# Shaping a nanobody interface on a TetR family regulator

A glutamate stands at one end of a mostly helical site, its charge set against a run of alanine, leucine and histidine side chains. The site belongs to the target, a TetR family transcriptional regulator C-terminal domain-containing protein from the Pseudomonas syringae group. All structures and binding effects described here are computed, not measured.

Target sequence: MPAVLEHRDKKIAGRLQGADQVASLQGFQSFLKQVMSFSIEDAAVSQALMIINTESLSVTHPAHRWFSERFAIVHGHLQAHLKLLVEAGEIRADIDARQISLEIAAMMDGMQIQWLRSPGDVQIEEGFARFLERLARDLAAR

Starting nanobody: DVQLQASGGGSVQAGGSLRLSCVASQNISRFLAVGWYRQVPGSQRERVALIYRGRPYYAGSVEGRFTISRDNAKNSIYLQMNNLKPEDSAVYYCRALFADDYWGQGTQVTVSS

Folding the sequences together gives this model.
């Protein structure tokens, strides 16, 4: 299972590298929307990810280290994106990049769980885009 | 935790070339962005070149003259600087960006007219 999830993560990263987006607030939103879109392409893989992620919270679970390292990378990349946005003057300098990164990751995981429980009722891509718009307004420079 | 050592600066005539090197103490493949910045006294550091999500980006003032590259096997970041101009004179700093922001200690580039 970790090898399948690692392959999926690399495939998603490859497709995102093909997206020609400069570090801008709109580009960051587009990047995150693409991650969500790729994550929900295969509901069975998304469900397996959520189940193993939760089970591997136990330090004795064979996937515990893999998920811990995966989230460290995810949070590190999100923080790096936010720092580049501050540098470009796209968002306020007084933001808490660590906290915002946690919020983004939590929303992505939480929305996938809600969608997996009720796929016909949850408009996951639209809902996530609206979340990102609210976040962007909160972070905007000025 | 991550140490960056920049080198390759020096004095050169206008029109000349220099190649800057930056060696990291750890694997650089995981960083979202690696790059080069420069600073003259009394000014803010400005971005010169950045590899961001695997693609190079350049400041307009250096476009076509500078080339950034990386060698993950050697944990190194390079800046080839051609057709140097006096306005390129600055301290050049390498950067590696992930959760934390790591900077080299700088290498002086001086271009005489």
């Amino acid at each position: 299972m970790p090898a399948v999830l690692e392959h999926r993560d690399k495939k998603i990263a490859g497709r995102l590298q093909g997206a020609d987006q400069v570090a801008s607030l709109q580009g960051f939103q587009s990047f995150l929307k693409q991650v969500m879109s790729f994550s929900i392409e295969d509901a069975a893989v998304s469900q397996a990810l959520m189940i193993i992620n939760t089970e591997s919270l136990s330090v004795t679970h064979p996937a515990h280290r893999w998920f811990s390292e995966r989230f460290a990378i995810v949070h590190g990349h999100l923080q790096a994106h936010l720092k580049l946005l501050v540098e470009a003057g796209e968002i306020r300098a007084d933001i808490d990049a660590r906290q915002i990164s946690l919020e983004i990751a939590a929303m992505m995981d939480g929305m996938q769980i809600q969608w997996l429980r009720s796929p016909g009722d949850v408009q996951i891509e639209e809902g996530f885009a609206r979340f990102l718009e609210r976040l962007a307004r909160d972070l905007a420079a000025r | 935790d991550v140490q960056l050592q920049a080198s390759g600066g020096g004095s050169v005539q206008a029109g000349g070339s220099l190649r800057l090197s930056c060696v990291a103490s750890q694997n650089i493949s995981r960083f979202l962005a690696v790059g080069w910045y420069r600073q003259v006294p009394g000014s803010q550091r400005e971005r010169v070149a950045l590899i961001y999500r695997g693609r190079p980006y350049y400041a307009g003032s250096v476009e076509g003259r500078f080339t950034i590259s990386r060698d993950n096997a050697k944990n190194s970041i390079y800046l080839q600087m051609n057709n140097l101009k006096p306005e390129d004179s600055a301290v050049y700093y390498c950067r590696a960006l992930f959760a934390d922001d790591y900077w080299g200690q700088g290498t002086q580039v001086t271009v005489s007219s």

Numbering runs sequentially along each chain rather than following an antibody scheme. The glutamate, target Glu87, initially meets binder Tyr37, Arg47 and Arg95. Each variant edits the parent sequence, the best binder so far. Edited residues always belong to the binder, and the residues they touch belong to the target.

## 1. Arg30→Ile and Phe98→Gly

Arg30 in CDR1 hydrogen-bonds to His77 through its own backbone, while Phe98 in CDR3 lies against Ile73, Gly76 and His77. The edited complex is predicted to be tighter, and this variant becomes the parent sequence.

Ile30 keeps the backbone bond, Gly98 makes little contact, and binder Tyr52 and Arg53 gain bonds to the target backbone. Removing the ring may let the loops settle better, though neither edit is tested alone.

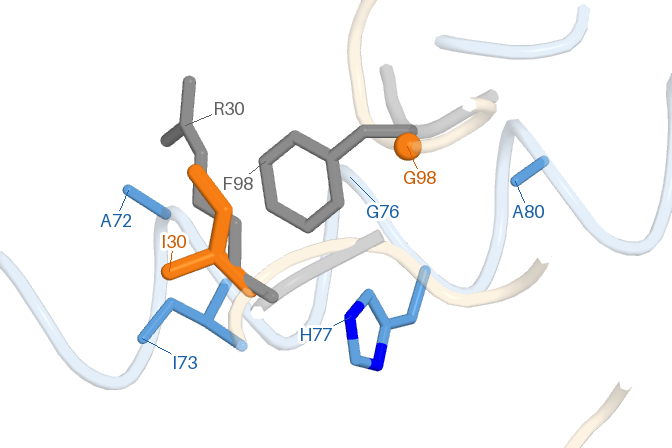
Phe98→Gly and Arg30→Ile beside target Ile73, Gly76 and His77, with old side chains gray, new ones orange and target residues blue. The close-ups each come from a single predicted structure, whose polar contacts are dashed; the text follows the consensus of the predictions, so the two can differ.

## 2. Tyr52→Phe and Gly98→Ser

Tyr52 in CDR2 contacts Val22, His81 and Leu84, hydrogen-bonding to His81 and the Val22 backbone. Gly98 grazes Gly76 and Ala80. With these edits, the modelled complex stays about as strong, and the parent sequence stands.

Phe52 retains the packing without the bonds, while binder Ala99 gains a backbone bond to target Gly76. The tyrosine hydroxyl may be dispensable, or its loss may be offset.

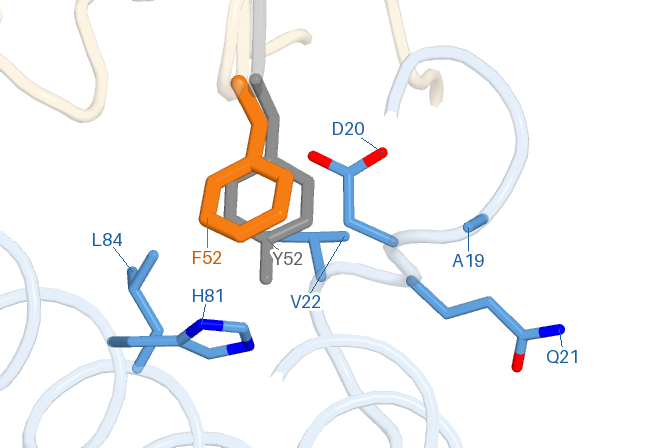
Tyr52→Phe beside target Val22, His81 and Leu84.

## 3. Arg53→Met and Leu97→Ile

Arg53 in CDR2 bonds to the Gln17 backbone and rests on target Phe31. Leu97 in CDR3 covers Ala80 and Leu84. These edits are predicted to leave a poorer binder.

Met53 reaches Ile12, Ala13, Phe31 and His81 but loses the hydrogen bond, and Ile97 retains only Ala80. Branching nearer the backbone may keep isoleucine from spanning this hydrophobic patch.

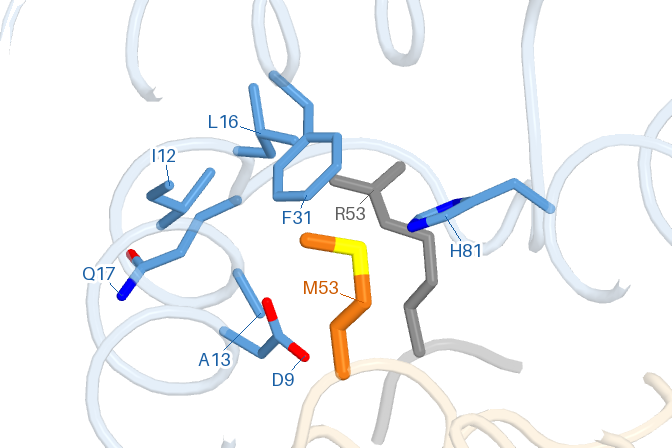
Arg53→Met among target Ile12, Ala13, Gln17 and Phe31.

## 4. Phe31→Met, Arg53→Ile and Asp101→Trp

Binder Phe31 in CDR1 brushes His77, and Arg53 meets Gln17 and target Phe31. Asp101 in CDR3 forms a salt bridge with Lys83, close to the like-charged Glu87. The computed outcome is a far looser binder than the parent sequence.

No reliable structure emerges to explain it. Trading a salt bridge for a bulky indole is one possible cost.

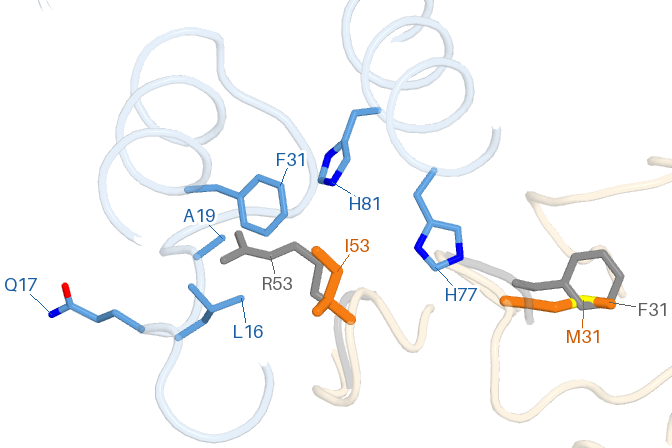
Arg53→Ile and Phe31→Met, laid onto the parent's pose near target Gln17, Phe31 and His77.

## 5. Ala33→Ile and Arg53→Phe

Ala33 in CDR1 scarcely reaches Leu84, while Arg53 spans Gln17 and target Phe31. Predicted binding holds about level, so the edits are not kept.

The binder shifts, placing Ile33 on Ala80 and Leu84, and Phe53 on Asp9, Ala13, Phe31 and His77. The added packing may balance losses such as the bond from binder Ile30 to target His77.

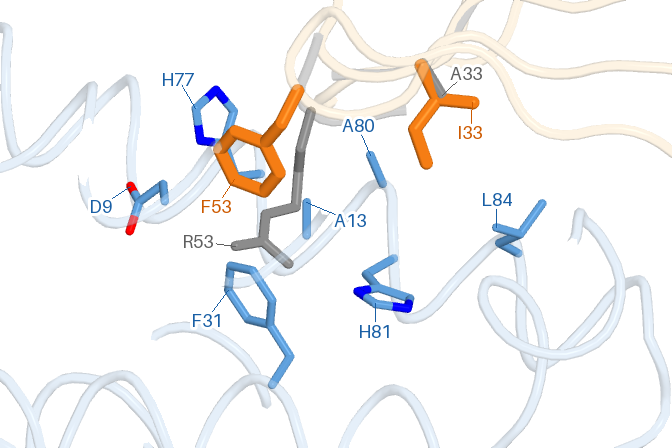
Arg53→Phe and Ala33→Ile near target Phe31, His77 and Leu84, with the old binder laid onto the new pose.

## 6. Leu32→Phe, Tyr57→Val and Leu97→Arg

Leu32 in CDR1 contacts His77, Ala80 and His81. Tyr57 in CDR2 lies along Ala19, Gln21 and Val22, bonding to the Ala19 backbone, and Leu97 covers Ala80 and Leu84. The resulting complex is expected to be far looser.

Its geometry is too uncertain to interpret, but disturbing three packing residues and bringing charge onto a nonpolar patch could plausibly unseat the binder.

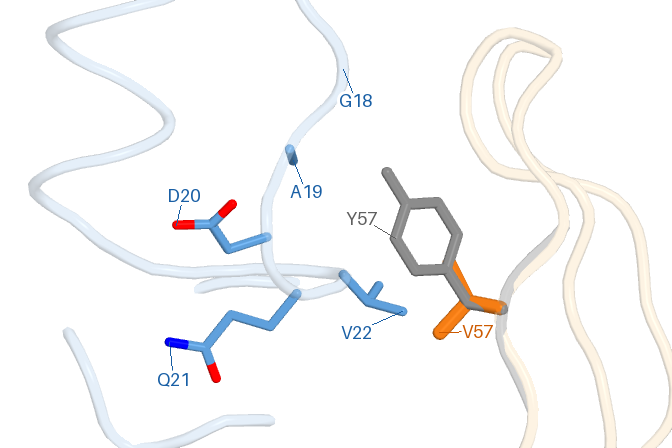
Tyr57→Val, laid onto the parent's pose beside target Ala19, Gln21 and Val22.

## 7. Tyr52→Met and Arg53→Tyr

The original pair bonds to the target backbone at Val22 and Gln17, respectively. Owing to these edits, the modelled complex weakens.

Met52 preserves the packing against Val22, His81 and Leu84, while Tyr53 touches target Phe31 and bonds to His81. That bond may not repay those lost in this setting.

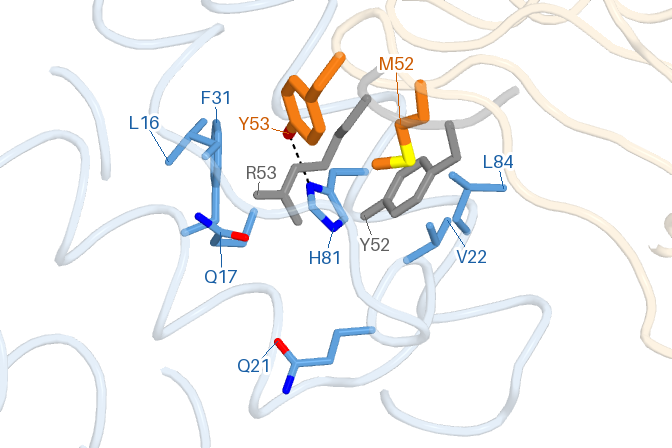
Tyr52→Met and Arg53→Tyr near target Val22, Phe31 and His81.

## 8. Ala33→Phe and Gly98→Trp

Both small residues make only glancing contact, Ala33 with Leu84 and Gly98 with Gly76 and Ala80. The edits are predicted to leave a much poorer binder.

Phe33 meets Leu84, and Trp98 covers Ala72, Ile73, Gly76 and His77. However, the binder shifts and CDR2 loses its bonds to target Val22 and Gln17, suggesting that local bulk compromises the wider fit.

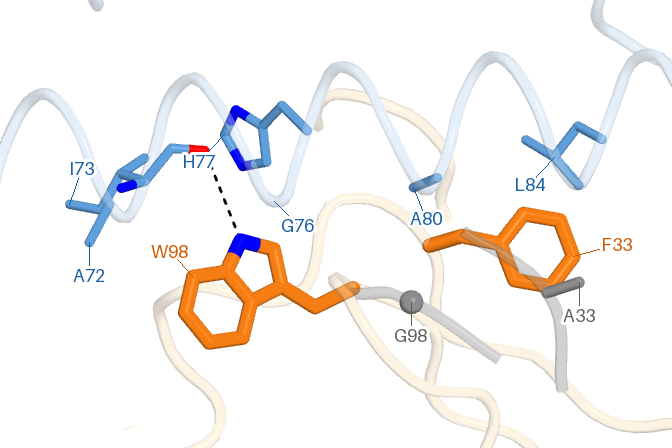
Gly98→Trp and Ala33→Phe against target Ile73, His77 and Leu84.

## 9. Phe31→Val and Arg53→Lys

Binder Phe31 skims His77, and Arg53 contacts Gln17 and target Phe31. The prediction is a looser binder than the parent sequence.

Val31 remains peripheral, while Lys53 lies against Asp9, Ala13 and His81 without the Gln17 bond. Positive charge alone apparently does not reproduce arginine's interactions.

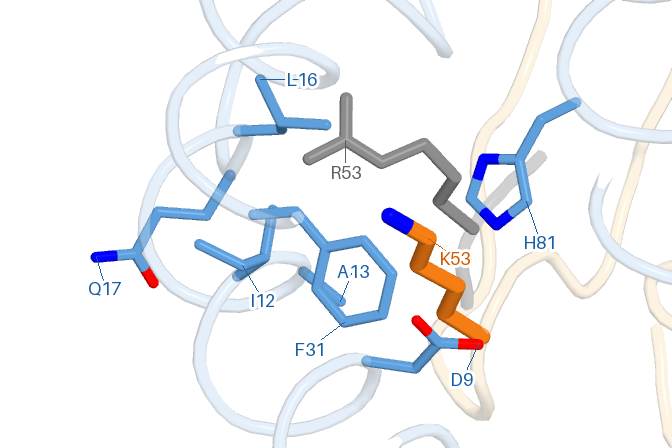
Arg53→Lys among target Asp9, Ala13, Gln17 and His81.

## 10. Leu32→Glu, Arg53→Glu and Leu97→Met

The two leucines together cover His77, Ala80, His81 and Leu84, while Arg53 reaches Gln17 and target Phe31. Predicted binding worsens sharply.

In a shifted pose, both glutamates contact His77, and Met97 meets Lys83 and Leu84. Stripping water from two carboxylates may cost more than their contacts return.

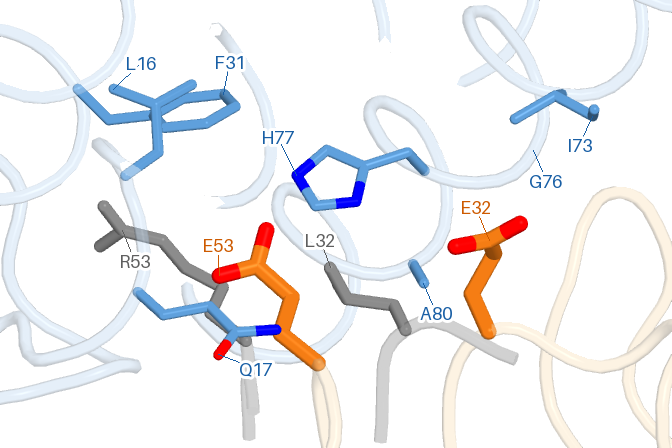
Arg53→Glu and Leu32→Glu near target Gln17, His77 and Ala80.

## 11. Tyr52→Met and Gly98→Thr

Tyr52 bonds to Val22 and His81 and touches Leu84, while Gly98 sits lightly by Gly76 and Ala80. The complex is predicted to be tighter, making this the new parent sequence.

Met52 rests on Val22 and His81, and Thr98 makes little contact. Binder Arg53 now bonds to target His81, and binder Ala99 to the target Gly76 backbone. Since Met52 also appears in variant 7, its value seems to depend on accompanying edits.

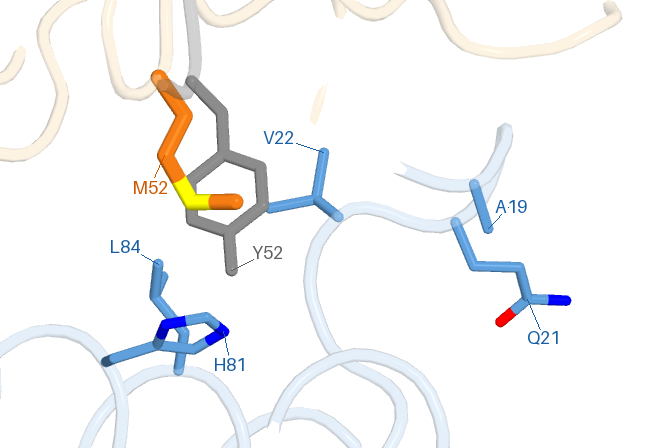
Tyr52→Met beside target Val22, His81 and Leu84.

## 12. Ile30→Arg, Arg53→Tyr and Tyr57→Phe

The Ile30 backbone bonds to His77, Arg53 meets target Phe31 and His81, and Tyr57 leans on Val22. With these edits, the computed complex weakens.

Arg30 and Tyr53 preserve their predecessors' contacts, but Phe57 hardly reaches Val22, which binder Arg47 also releases. A looser hold there may explain the decline.

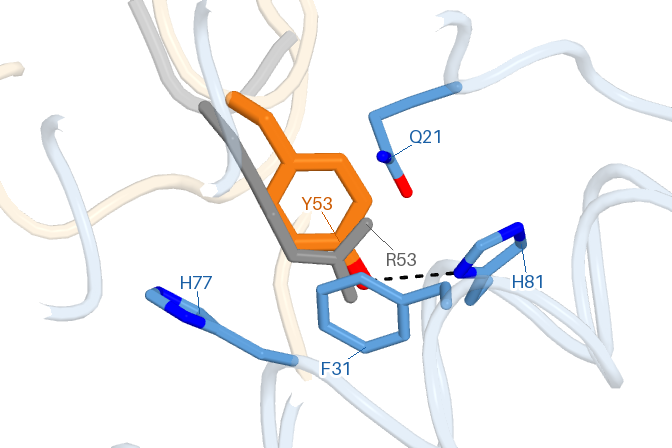
Arg53→Tyr near target Phe31, His77 and His81.

## 13. Phe31→Asn, Arg53→Tyr and Thr98→Gly

Binder Phe31 and Thr98 only graze the helix around His77, while Arg53 touches target Phe31 and bonds to His81. These edits are predicted to give a better binder, and all three enter the parent sequence.

Asn31 contacts Ala72 and Ile73, bonding to the latter's backbone. Tyr53 nestles among Leu16, Phe31, His77, Leu78 and His81, bonding to both histidines. The Gly98 backbone bonds to Lys83, while binder Leu32 loses its packing. Given variants 7 and 12, the smaller companions may be what lets tyrosine seat so fully.

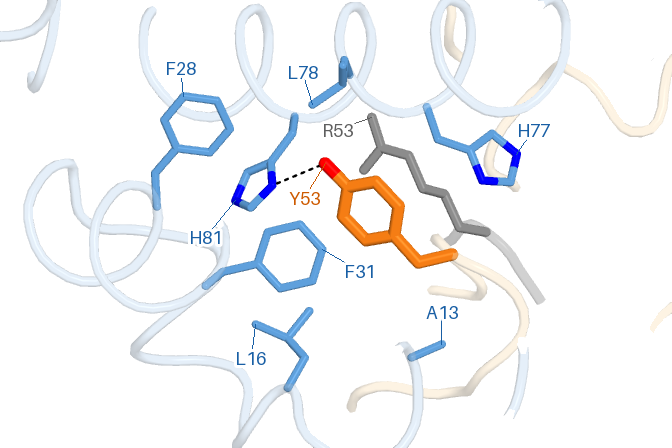
Arg53→Tyr among target Leu16, Phe31, His77, Leu78 and His81, with the old binder laid onto the new pose.

## 14. Asn31→Phe and Met52→Leu

Asn31 holds Ala72 and Ile73, while Met52 spans Val22, His77, Ala80 and His81. The computed outcome is a far looser binder.

The new Phe31 merely brushes His77, Leu52 keeps only Val22, and binder Tyr53 loses its hold on target His77. The three positions probably support a shared arrangement.

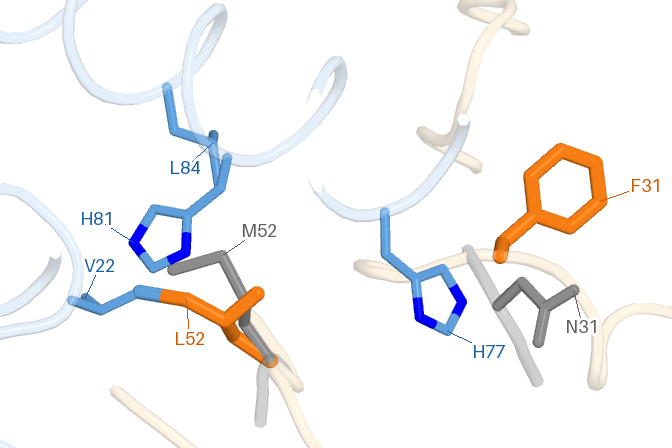
Met52→Leu and Asn31→Phe near target Val22, His77 and His81, with the old binder laid onto the new pose.

## 15. Leu32→Phe, Tyr58→Arg and Gly98→Asp

Leu32 lightly touches His77, Tyr58 in CDR2 skims Ala19, and the Gly98 backbone bonds to Lys83. Predicted binding worsens greatly.

Phe32 stays marginal, Arg58 makes a backbone bond with Ala19, and Asp98 meets Gly76 while keeping the Lys83 bond. Binder Asn31, however, loses its bond to target Ile73, and binder Met52 leaves target His77. These losses may outweigh the gains.

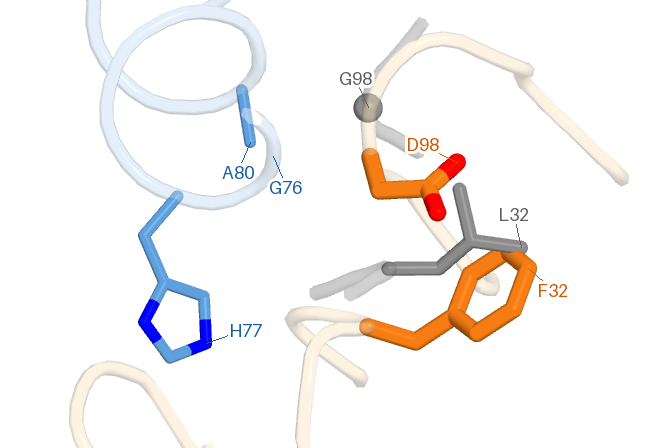
Gly98→Asp and Leu32→Phe beside target Gly76, His77 and Ala80.

## What the target wants from a binder

Variant 13 is the best overall, with a confidently modelled interface and far better predicted binding than the start. It carries Arg30→Ile, Phe31→Asn, Tyr52→Met, Arg53→Tyr and Phe98→Gly.

Final nanobody: DVQLQASGGGSVQAGGSLRLSCVASQNISINLAVGWYRQVPGSQRERVALIMYGRPYYAGSVEGRFTISRDNAKNSIYLQMNNLKPEDSAVYYCRALGADDYWGQGTQVTVSS

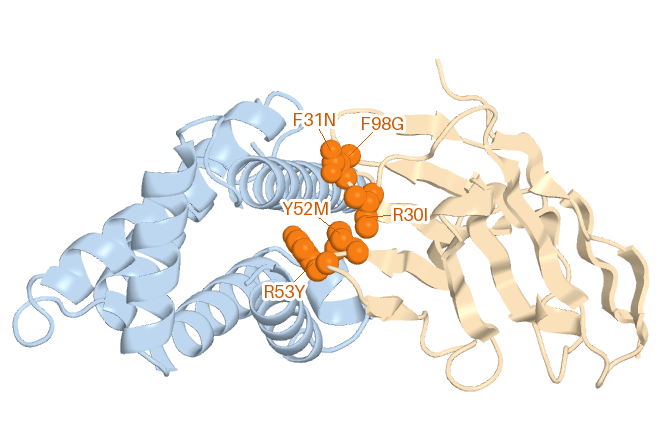
The final complex, with the target pale blue, the binder pale orange and side chains that differ from the start as orange spheres.

The predictions favor a CDR2 core of flexible, hydrophobic Met52 and aromatic, hydrogen-bonding Tyr53 around target His77 and His81, supported by a small polar residue at binder position 31 and little bulk at 98. Binder Tyr57 covers target Val22, binder Leu97 covers target Ala80 and Leu84, and binder Arg95 pairs with target Glu87. The binder backbone adds bonds from position 30 to target His77, and from 98 and 99 to target Lys83.

They disfavor large rings at binder positions 31 and 98, added acidic residues facing the helix, and replacement of Leu32, Tyr57 or Leu97. Because every variant combines edits, these preferences apply most securely to the combinations tested.